Scientist: The target is a TNase-like domain-containing protein: MRNHPFHATICILALLGAVFTARQSVAAEQIAGPVAAELIRVIDGDTVLVSAMPWPDHHVKTYVRLRGIDAPELKSRCPAVRSAALEAQSILTELLKASPVVALTEISGDKYFGRVVAALTLADGSDPAAALLSAGLVNPYRGGRKKTATCS

The starting minibinder is: GNDFDLDLSDEELDEVIDETLDEFEEELKGDESLKKKFDRKKTKKFYKKEYKYWKNQAKKSGKSNPKSAREAFKKYMKNKFKNYLFLIRQQRQ

The two are predicted to dock like this:
Amino acid sequence: MRNHPFHATICILALLGAVFTARQSVAAEQIAGPVAAELIRVIDGDTVLVSAMPWPDHHVKTYVRLRGIDAPELKSRCPAVRSAALEAQSILTELLKASPVVALTEISGDKYFGRVVAALTLADGSDPAAALLSAGLVNPYRGGRKKTATCS
Amino acid sequence: GNDFDLDLSDEELDEVIDETLDEFEEELKGDESLKKKFDRKKTKKFYKKEYKYWKNQAKKSGKSNPKSAREAFKKYMKNKFKNYLFLIRQQRQ
């Protein structure tokens, strides 16, 4: 019998939880950083554009999606969602005004071109994603499918 | 060279940087675009200066070097290169 759950190429399909435990190394297309980055602009409540400097005199311009959060969509047809999106964007902008250079850690690839997912730390050591969560401006997000917001 | 502290002689520093840059250039052989951007002389000058900063930061953290100053500084340079490769390659998608 094929009892090779560990070597079966489809073991991920059958035991998602076990795969995460045993296959954490496969999802480790993640680098620890820190990478210093200069803020270019805030895109929305969970995405910024930065100029990262991971190597001497070499800058990499990239979008950074803030790890762990999902901001309301700026282009929602729902006025309440758009208003929440604008507030999240505005607050993130204010938080980053005092820290034109930030540190990127826990950096992983993203399927969107020119974007990475990372934790972002301000010069004072604070975490803007945590601040936005505490203010109720964004939702927790760990990956996968985003929940569709209902318009009220 | 130095046994347990973070000091390296000028010669030891030169050797560990050259050895590490040799490894970086080997890794770049399959990537002509990055190979053309890799300026070995400029990078070596940078890490000769960076060594002083790195030593100062390591002292402040109180963090011990597990094996040697040579191994610790080499690991520092390799981490920086790993960050660079990851980020630049993500932009090529």
């Amino acid at each position: 019998m094929r009892n090779h759950p560990f070597h079966a190429t489809i073991c991920i399909l059958a035991l998602l939880g076990a795969v995460f435990t045993a296959r954490q190394s496969v999802a480790a297309e993640q680098i620890a950083g820190p990478v210093a980055a200069e803020l270019i602009r805030v895109i929305d409540g969970d995405t910024v554009l930065v100029s990262a400097m991971p190597w001497p005199d070499h800058h990499v311009k990239t979008y950074v999606r803030l790890r762990g959060i999902d901001a309301p969509e700026l282009k929602s047809r729902c006025p309440a969602v758009r208003s929440a999106a604008l507030e999240a964007q505005s607050i993130l902008t204010e938080l980053l005004k005092a820290s034109p250079v930030v540190a990127l850690t826990e950096i992983s690839g993203d399927k969107y071109f020119g974007r990475v997912v990372a934790a972002l730390t301000l010069a004072d050591g604070s975490d803007p994603a945590a601040a936005l969560l505490s203010a109720g401006l964004v939702n927790p997000y760990r990956g996968g499918r985003k929940k569709t917001a209902t318009c009220s | 060279g130095n046994d347990f502290d973070l000091d390296l002689s000028d010669e030891e520093l030169d050797e560990v940087i050259d050895e590490t840059l040799d490894e970086f250039e080997e890794e770049l052989k399959g990537d002509e675009s990055l190979k053309k951007k890799f300026d070995r002389k400029k990078t070596k000058k940078f890490y000769k200066k960076e060594y002083k900063y790195w030593k100062n930061q390591a002292k402040k953290s109180g963090k011990s070097n597990p094996k040697s100053a040579r191994e610790a500084f080499k690991k520092y340079m390799k981490n920086k290169f790993k960050n660079y490769l990851f980020l630049i390659r993500q932009q090529r998608q």

Colleague: All structures and binding effects here are computed predictions, not measurements.

Scientist: Binder Tyr84 touches target Pro54, Trp55 and His58, hydrogen-bonding to the histidine. Following Tyr84→Phe, how does binding compare with the start?

Colleague: It is predicted to bind better, so the swap stays. Phenylalanine keeps those neighbours without the hydrogen bond, suggesting that the ring is what matters. Binder Lys37 also gains contact with target His58.

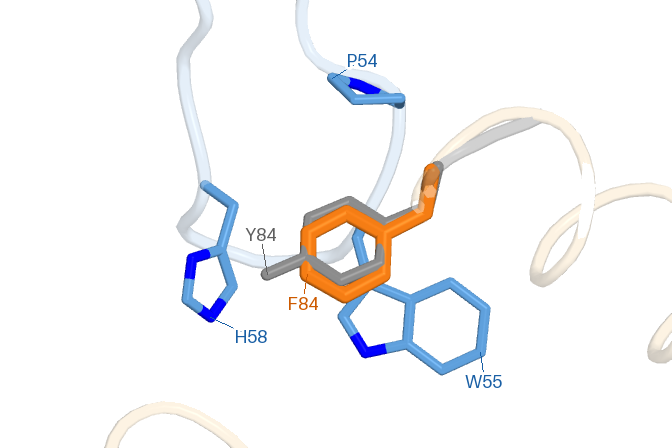
Tyr84→Phe, with the old side chain gray, the new one orange, and target Pro54, Trp55 and His58 blue. Throughout, dashed lines are the polar contacts of just the one model drawn; a bond that most other predictions lack is treated as absent in the text.

Scientist: Binder Phe46 rests on target Pro56, while binder Asn83 meets target Ile31 and Val35 and hydrogen-bonds to Gly33's backbone. Tell me what Phe46→Leu with Asn83→Leu does to affinity.

Colleague: It lowers predicted affinity sharply. No reliable bound arrangement emerges, so contacts cannot show which swap is responsible.

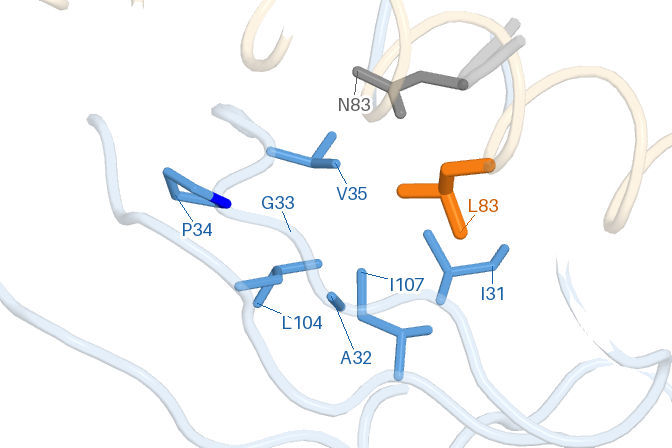
Asn83→Leu near target Ile31, Gly33 and Val35.

Scientist: Binder Asn79 hydrogen-bonds to the backbone of target Gly33. Is the Asn79→Tyr variant expected to keep, gain or lose binding?

Colleague: It is likely to lose a great deal. Tyrosine keeps that bond and leans on target Ala32 and Gly33, but binder Asn83 loses its own bond to Gly33. The bulky ring may disturb this close approach to the backbone.

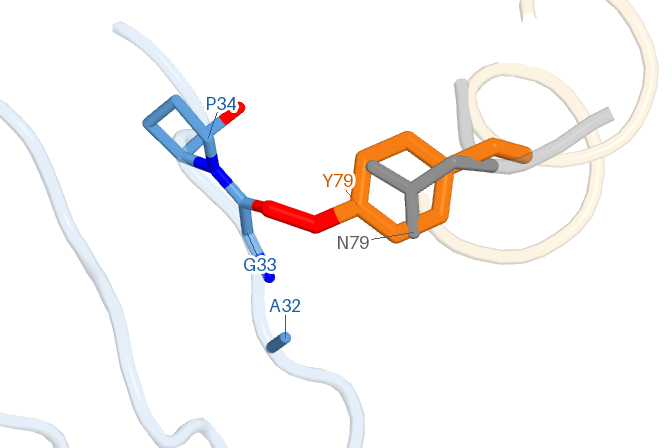
Asn79→Tyr beside target Ala32, Gly33 and Pro34.

Scientist: Binder Lys37 touches target His58 and bonds to it through the backbone; binder Asn83 sits against target Ile31, Gly33 and Val35. How does Lys37→Leu with Asn83→Tyr look for binding?

Colleague: Very poor: predicted binding deteriorates greatly, with no dependable placement on the target. Both variants replacing Asn83 share this fate, hinting that its small polar side chain matters, though neither isolates it.

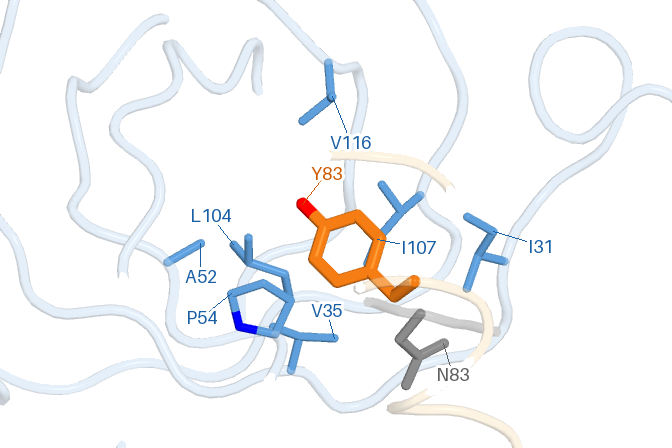
Asn83→Tyr among target Ile31, Val35, Pro54 and Ile107.

Scientist: Binder Thr43, in helix 3, touches target Trp55. Evaluate the effect of Thr43→Met on affinity.

Colleague: Predicted affinity decreases steeply. Methionine reaches both Trp55 and Pro56 of the target, but binder Lys80 loses touch with Trp55. A long side chain may crowd this target loop.

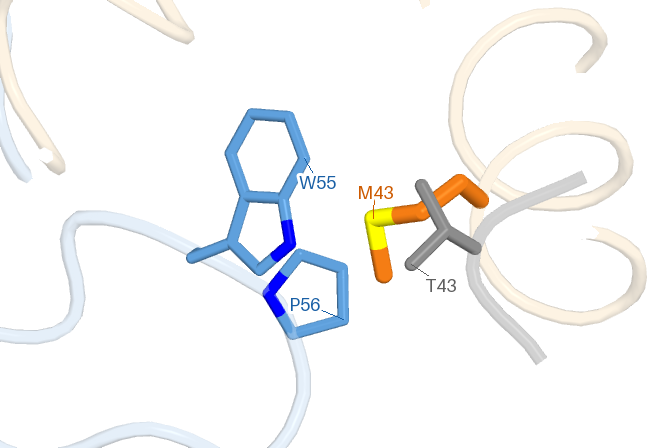
Thr43→Met beside target Trp55 and Pro56.

Scientist: In binder helix 4, Leu87 contacts target Val35, Pro54 and Val60, and binder Gln91 also meets Val60. Following Leu87→Phe and Gln91→Phe, how does binding compare with the best design so far?

Colleague: It is predicted to bind better, and both swaps carry forward. Phe87 adds target Ala52 and Ile107, while Phe91 adds target Thr62, Gly114 and Val116. The rings probably cover this largely nonpolar surface more fully.

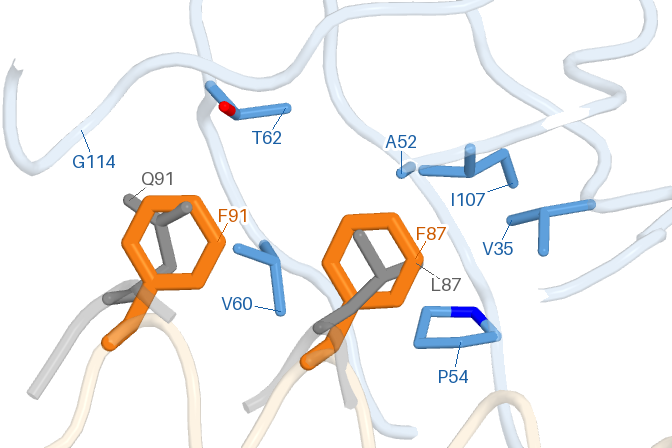
Leu87→Phe and Gln91→Phe against target Val35, Ala52, Val60, Thr62 and Ile107.

Scientist: Binder Tyr47 lies against target Trp55. Tell me what Tyr47→Phe does to affinity.

Colleague: It leaves predicted affinity about unchanged, so tyrosine stays. The ring still meets Trp55, and the hydroxyl appears dispensable.

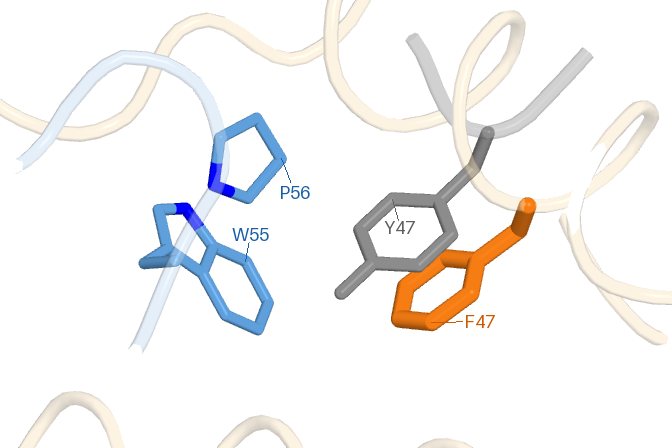
Tyr47→Phe near target Trp55 and Pro56.

Scientist: Binder Phe87 spans target Val35, Ala52, Pro54, Val60 and Ile107. Should the Phe87→Leu variant keep, gain or lose binding?

Colleague: It is likely to lose binding. Leucine retains only Val35 and Pro54, and binder Phe91 loses target Val116. This reversal isolates a contribution from Phe87, probably its greater reach across the hydrophobic patch.

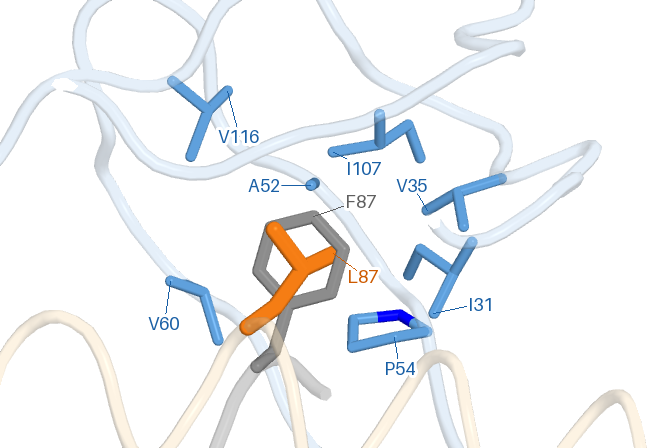
Phe87→Leu among target Val35, Ala52, Pro54, Val60 and Ile107.

Scientist: Binder Phe46 covers target Pro56, and binder Asn79 bonds to target Gly33. How does Phe46→Gly with Asn79→Phe look?

Colleague: Very poor, with modelled binding far weaker. Glycine only grazes target Pro56 and Asp57, and binder Lys42 loses its salt bridge to Asp57. Phe79 meets target Ala14, Ala18 and Gly33 but gives up the hydrogen bond. Either swap could be costly.

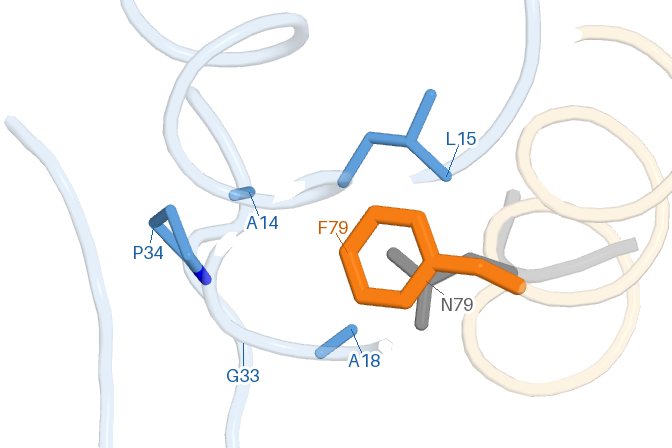
Asn79→Phe near target Ala14, Ala18 and Gly33.

Scientist: Binder Phe46 and Phe81 touch target Pro56 and Trp55, respectively. Evaluate the effect of Phe46→Tyr with Phe81→Tyr.

Colleague: Predicted affinity decreases. Both rings keep their partners, so the contacts don't explain it. Burying a hydroxyl without a hydrogen-bond partner is one possible cost.

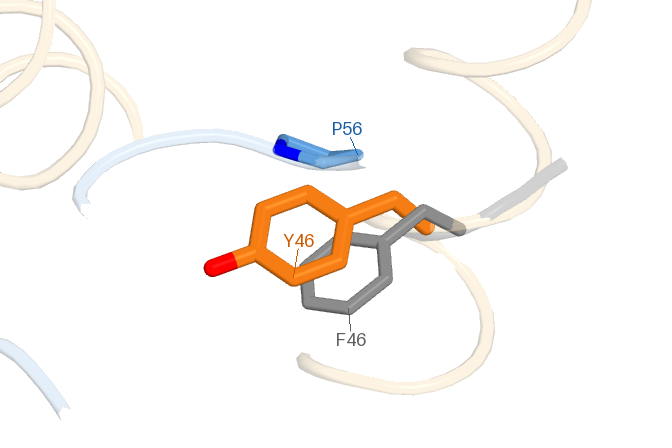
Phe46→Tyr beside target Pro56.

Scientist: Binder Phe24 and Phe81 both flank target Trp55. Following Phe24→Leu and Phe81→Leu, how does the binder compare with the best design so far?

Colleague: It is predicted to bind comparably, and neither swap is kept. Leu24 still meets Trp55, whereas Leu81 hardly reaches it. Binder Leu21 now touches that tryptophan, perhaps compensating.

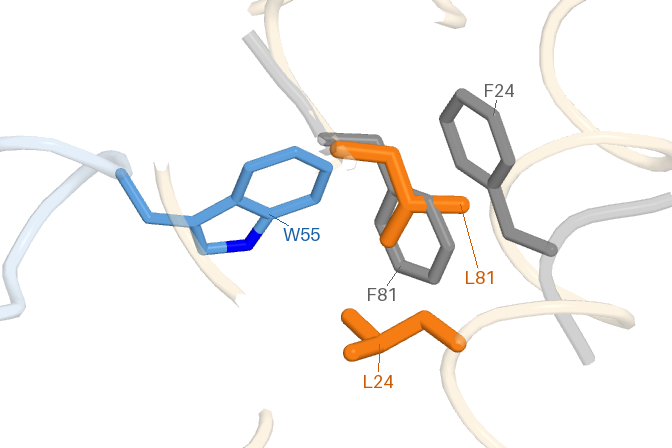
Phe24→Leu and Phe81→Leu around target Trp55.

Scientist: Binder Phe46 meets target Pro56; binder Phe91 covers target Val60, Thr62, Gly114 and Val116. Tell me what Phe46→Tyr with Phe91→Tyr does to affinity.

Colleague: It leaves computed affinity much the same, so both phenylalanines stay. Tyr91 trades the Val116 contact for a hydrogen bond to Thr62. Tyr46 keeps Pro56 and seems tolerated, which points tentatively to Tyr81 as the liability in the earlier tyrosine pair.

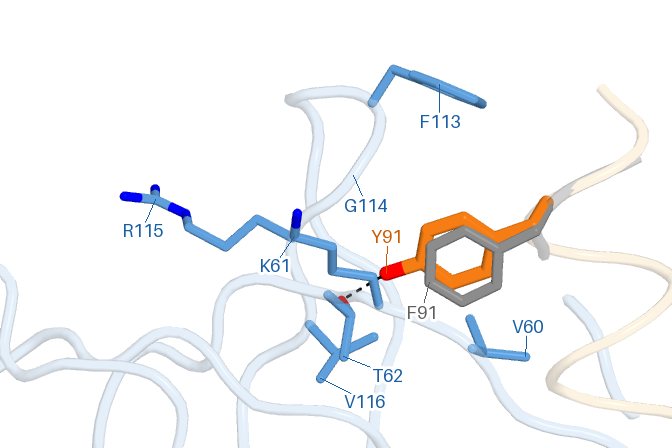
Phe91→Tyr near target Val60, Thr62, Gly114 and Val116.

Scientist: Binder Phe86 contacts target Glu29, Ile31, Ile107, Ser108 and Val116. Is Phe86→Thr expected to keep, gain or lose binding?

Colleague: A loss is expected. Threonine reaches only Glu29 and Ile31. The binder shifts, its Asn79 and Asn83 lose their bonds to the target backbone, and its Asp39 nears the like-charged target Asp57. The ring probably helps seat helix 4.

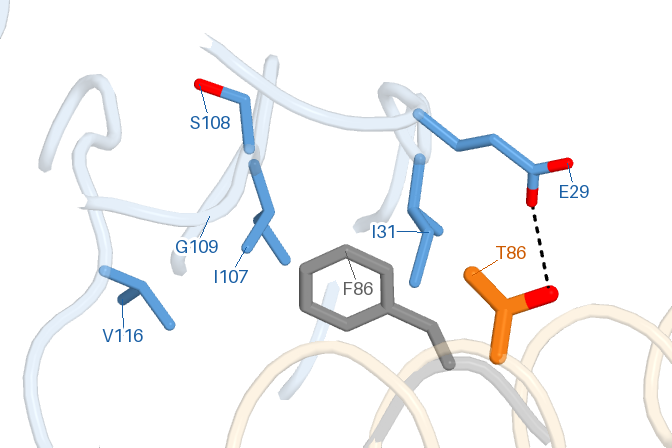
Phe86→Thr near target Glu29, Ile31, Ile107 and Ser108.

Scientist: Binder Phe81 borders target Trp55. Evaluate the effect of Phe81→Val alone.

Colleague: Modelled affinity decreases, although valine still touches Trp55. That contact therefore doesn't explain the loss; valine's beta-branched shape may suit the helix less well than phenylalanine or leucine.

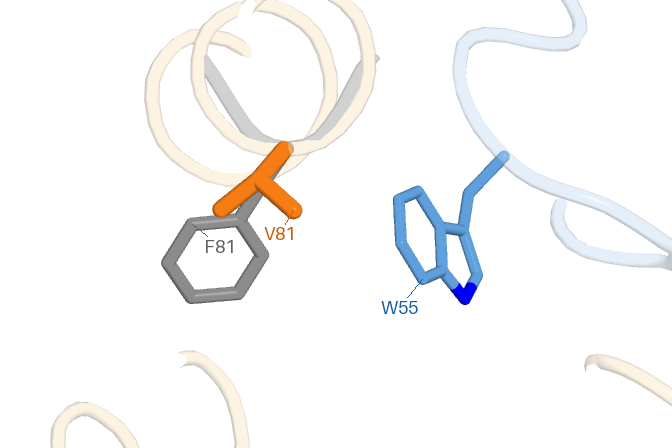
Phe81→Val beside target Trp55.

Scientist: Binder Leu21, in helix 1, makes no lasting target contact, while binder Thr43 touches target Trp55. Following Leu21→Phe and Thr43→Ala, how does binding compare with the best design so far?

Colleague: It is predicted to be better, and both swaps carry forward. Both new residues touch Trp55, and binder Phe38 gains a backbone hydrogen bond to it. Adding a ring while trimming position 43 may seat the tryptophan better, consistent with methionine's poor showing, though neither swap can claim the gain alone.

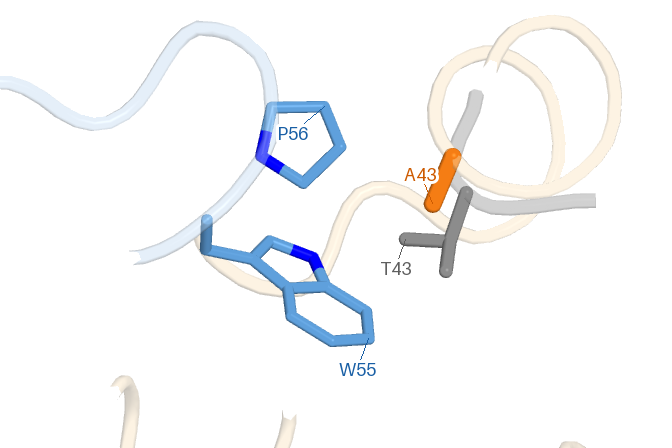
Thr43→Ala beside target Trp55 and Pro56.

Scientist: Binder Asn79 bonds to target Gly33, and binder Phe87 covers the patch around target Val35. Tell me what Asn79→Gln with Phe87→Leu does to affinity.

Colleague: It lowers predicted affinity. Glutamine loses the bond and merely brushes target Ala32 and Gly33, while leucine again gives up target Ala52, Val60 and Ile107. Leucine alone already does harm, so glutamine's share is uncertain.

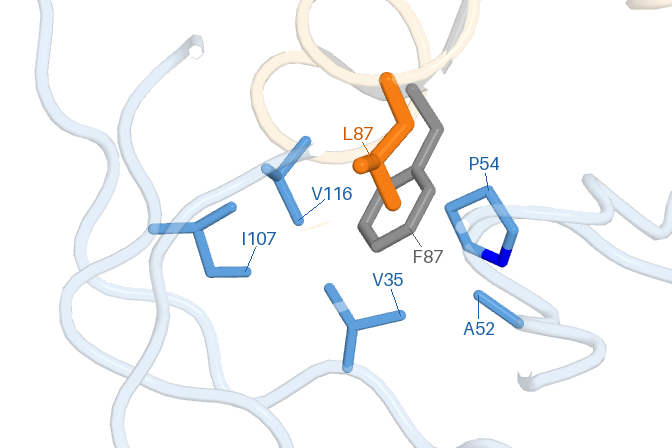
Phe87→Leu near target Val35, Ala52, Pro54 and Ile107.

Scientist: Binder Pro66 lies in a loop, without persistent target contact. Should Pro66→Ala keep, gain or lose binding?

Colleague: It is expected to keep it, and proline stays. Alanine likewise finds no partner, presumably because this position lies outside the interface.

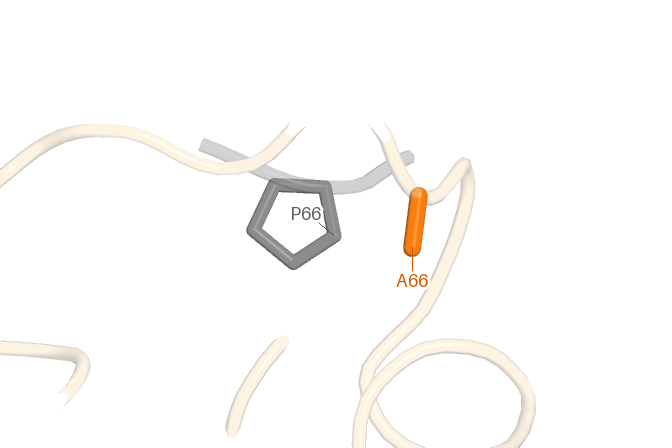
Pro66→Ala, with no target residue close enough to draw.

Scientist: Binder Phe87 and Phe91 together cover a surface including target Val35, Val60, Ile107 and Val116. How does Phe87→Val with Phe91→Gly look for binding?

Colleague: Very poor; predicted binding falls sharply. Val87 reaches only target Pro54 and Val60, and Gly91 holds no stable contact. The binder shifts, and its Phe21 loses target Trp55. Removing both rings probably unseats this end of the helix.

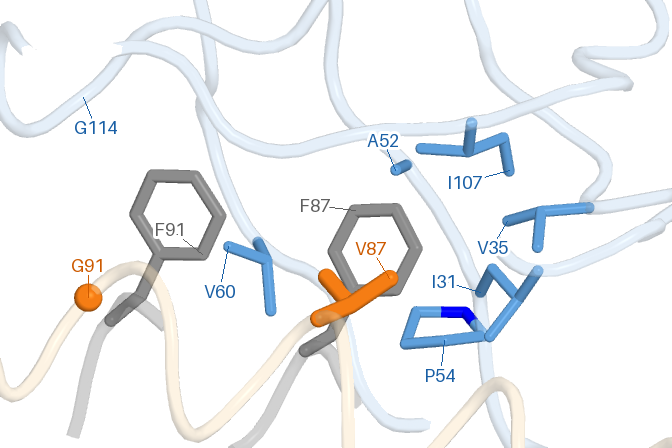
Phe87→Val and Phe91→Gly near target Val35, Pro54, Val60 and Gly114.

Scientist: Which design is best overall?

Colleague: The one carrying Leu21→Phe, Thr43→Ala, Tyr84→Phe, Leu87→Phe and Gln91→Phe. It is predicted to bind far better than the start, with a confidently modelled interface: GNDFDLDLSDEELDEVIDETFDEFEEELKGDESLKKKFDRKKAKKFYKKEYKYWKNQAKKSGKSNPKSAREAFKKYMKNKFKNFLFFIRQFRQ

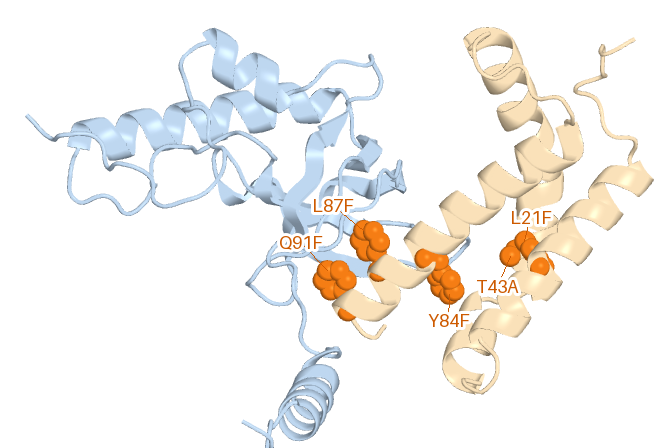
The final complex, with the target pale blue, the binder pale orange and side chains differing from the start as orange spheres.

Scientist: What does this target want from a binder?

Colleague: The predictions favor two hydrophobic anchors. One surrounds target Trp55 and Pro56 with binder Phe21, Phe24, Phe38, Phe46, Tyr47, Phe81 and Phe84, alongside a small Ala43. The other lays binder Phe86, Phe87 and Phe91 across target Ile31, Val35, Val60, Ile107 and Val116. Tyrosine seems acceptable at binder positions 46 and 91.

They also favor keeping polar links: binder Asn79 and Asn83 bond to the target backbone at Gly33 and Pro34, and binder Lys42 pairs with target Asp57. On the binder, they argue against bulk at 43 and 79, smaller side chains at 86 and 87, and valine at 81. Less certainly, they disfavor tyrosine at 81 and replacing Asn83.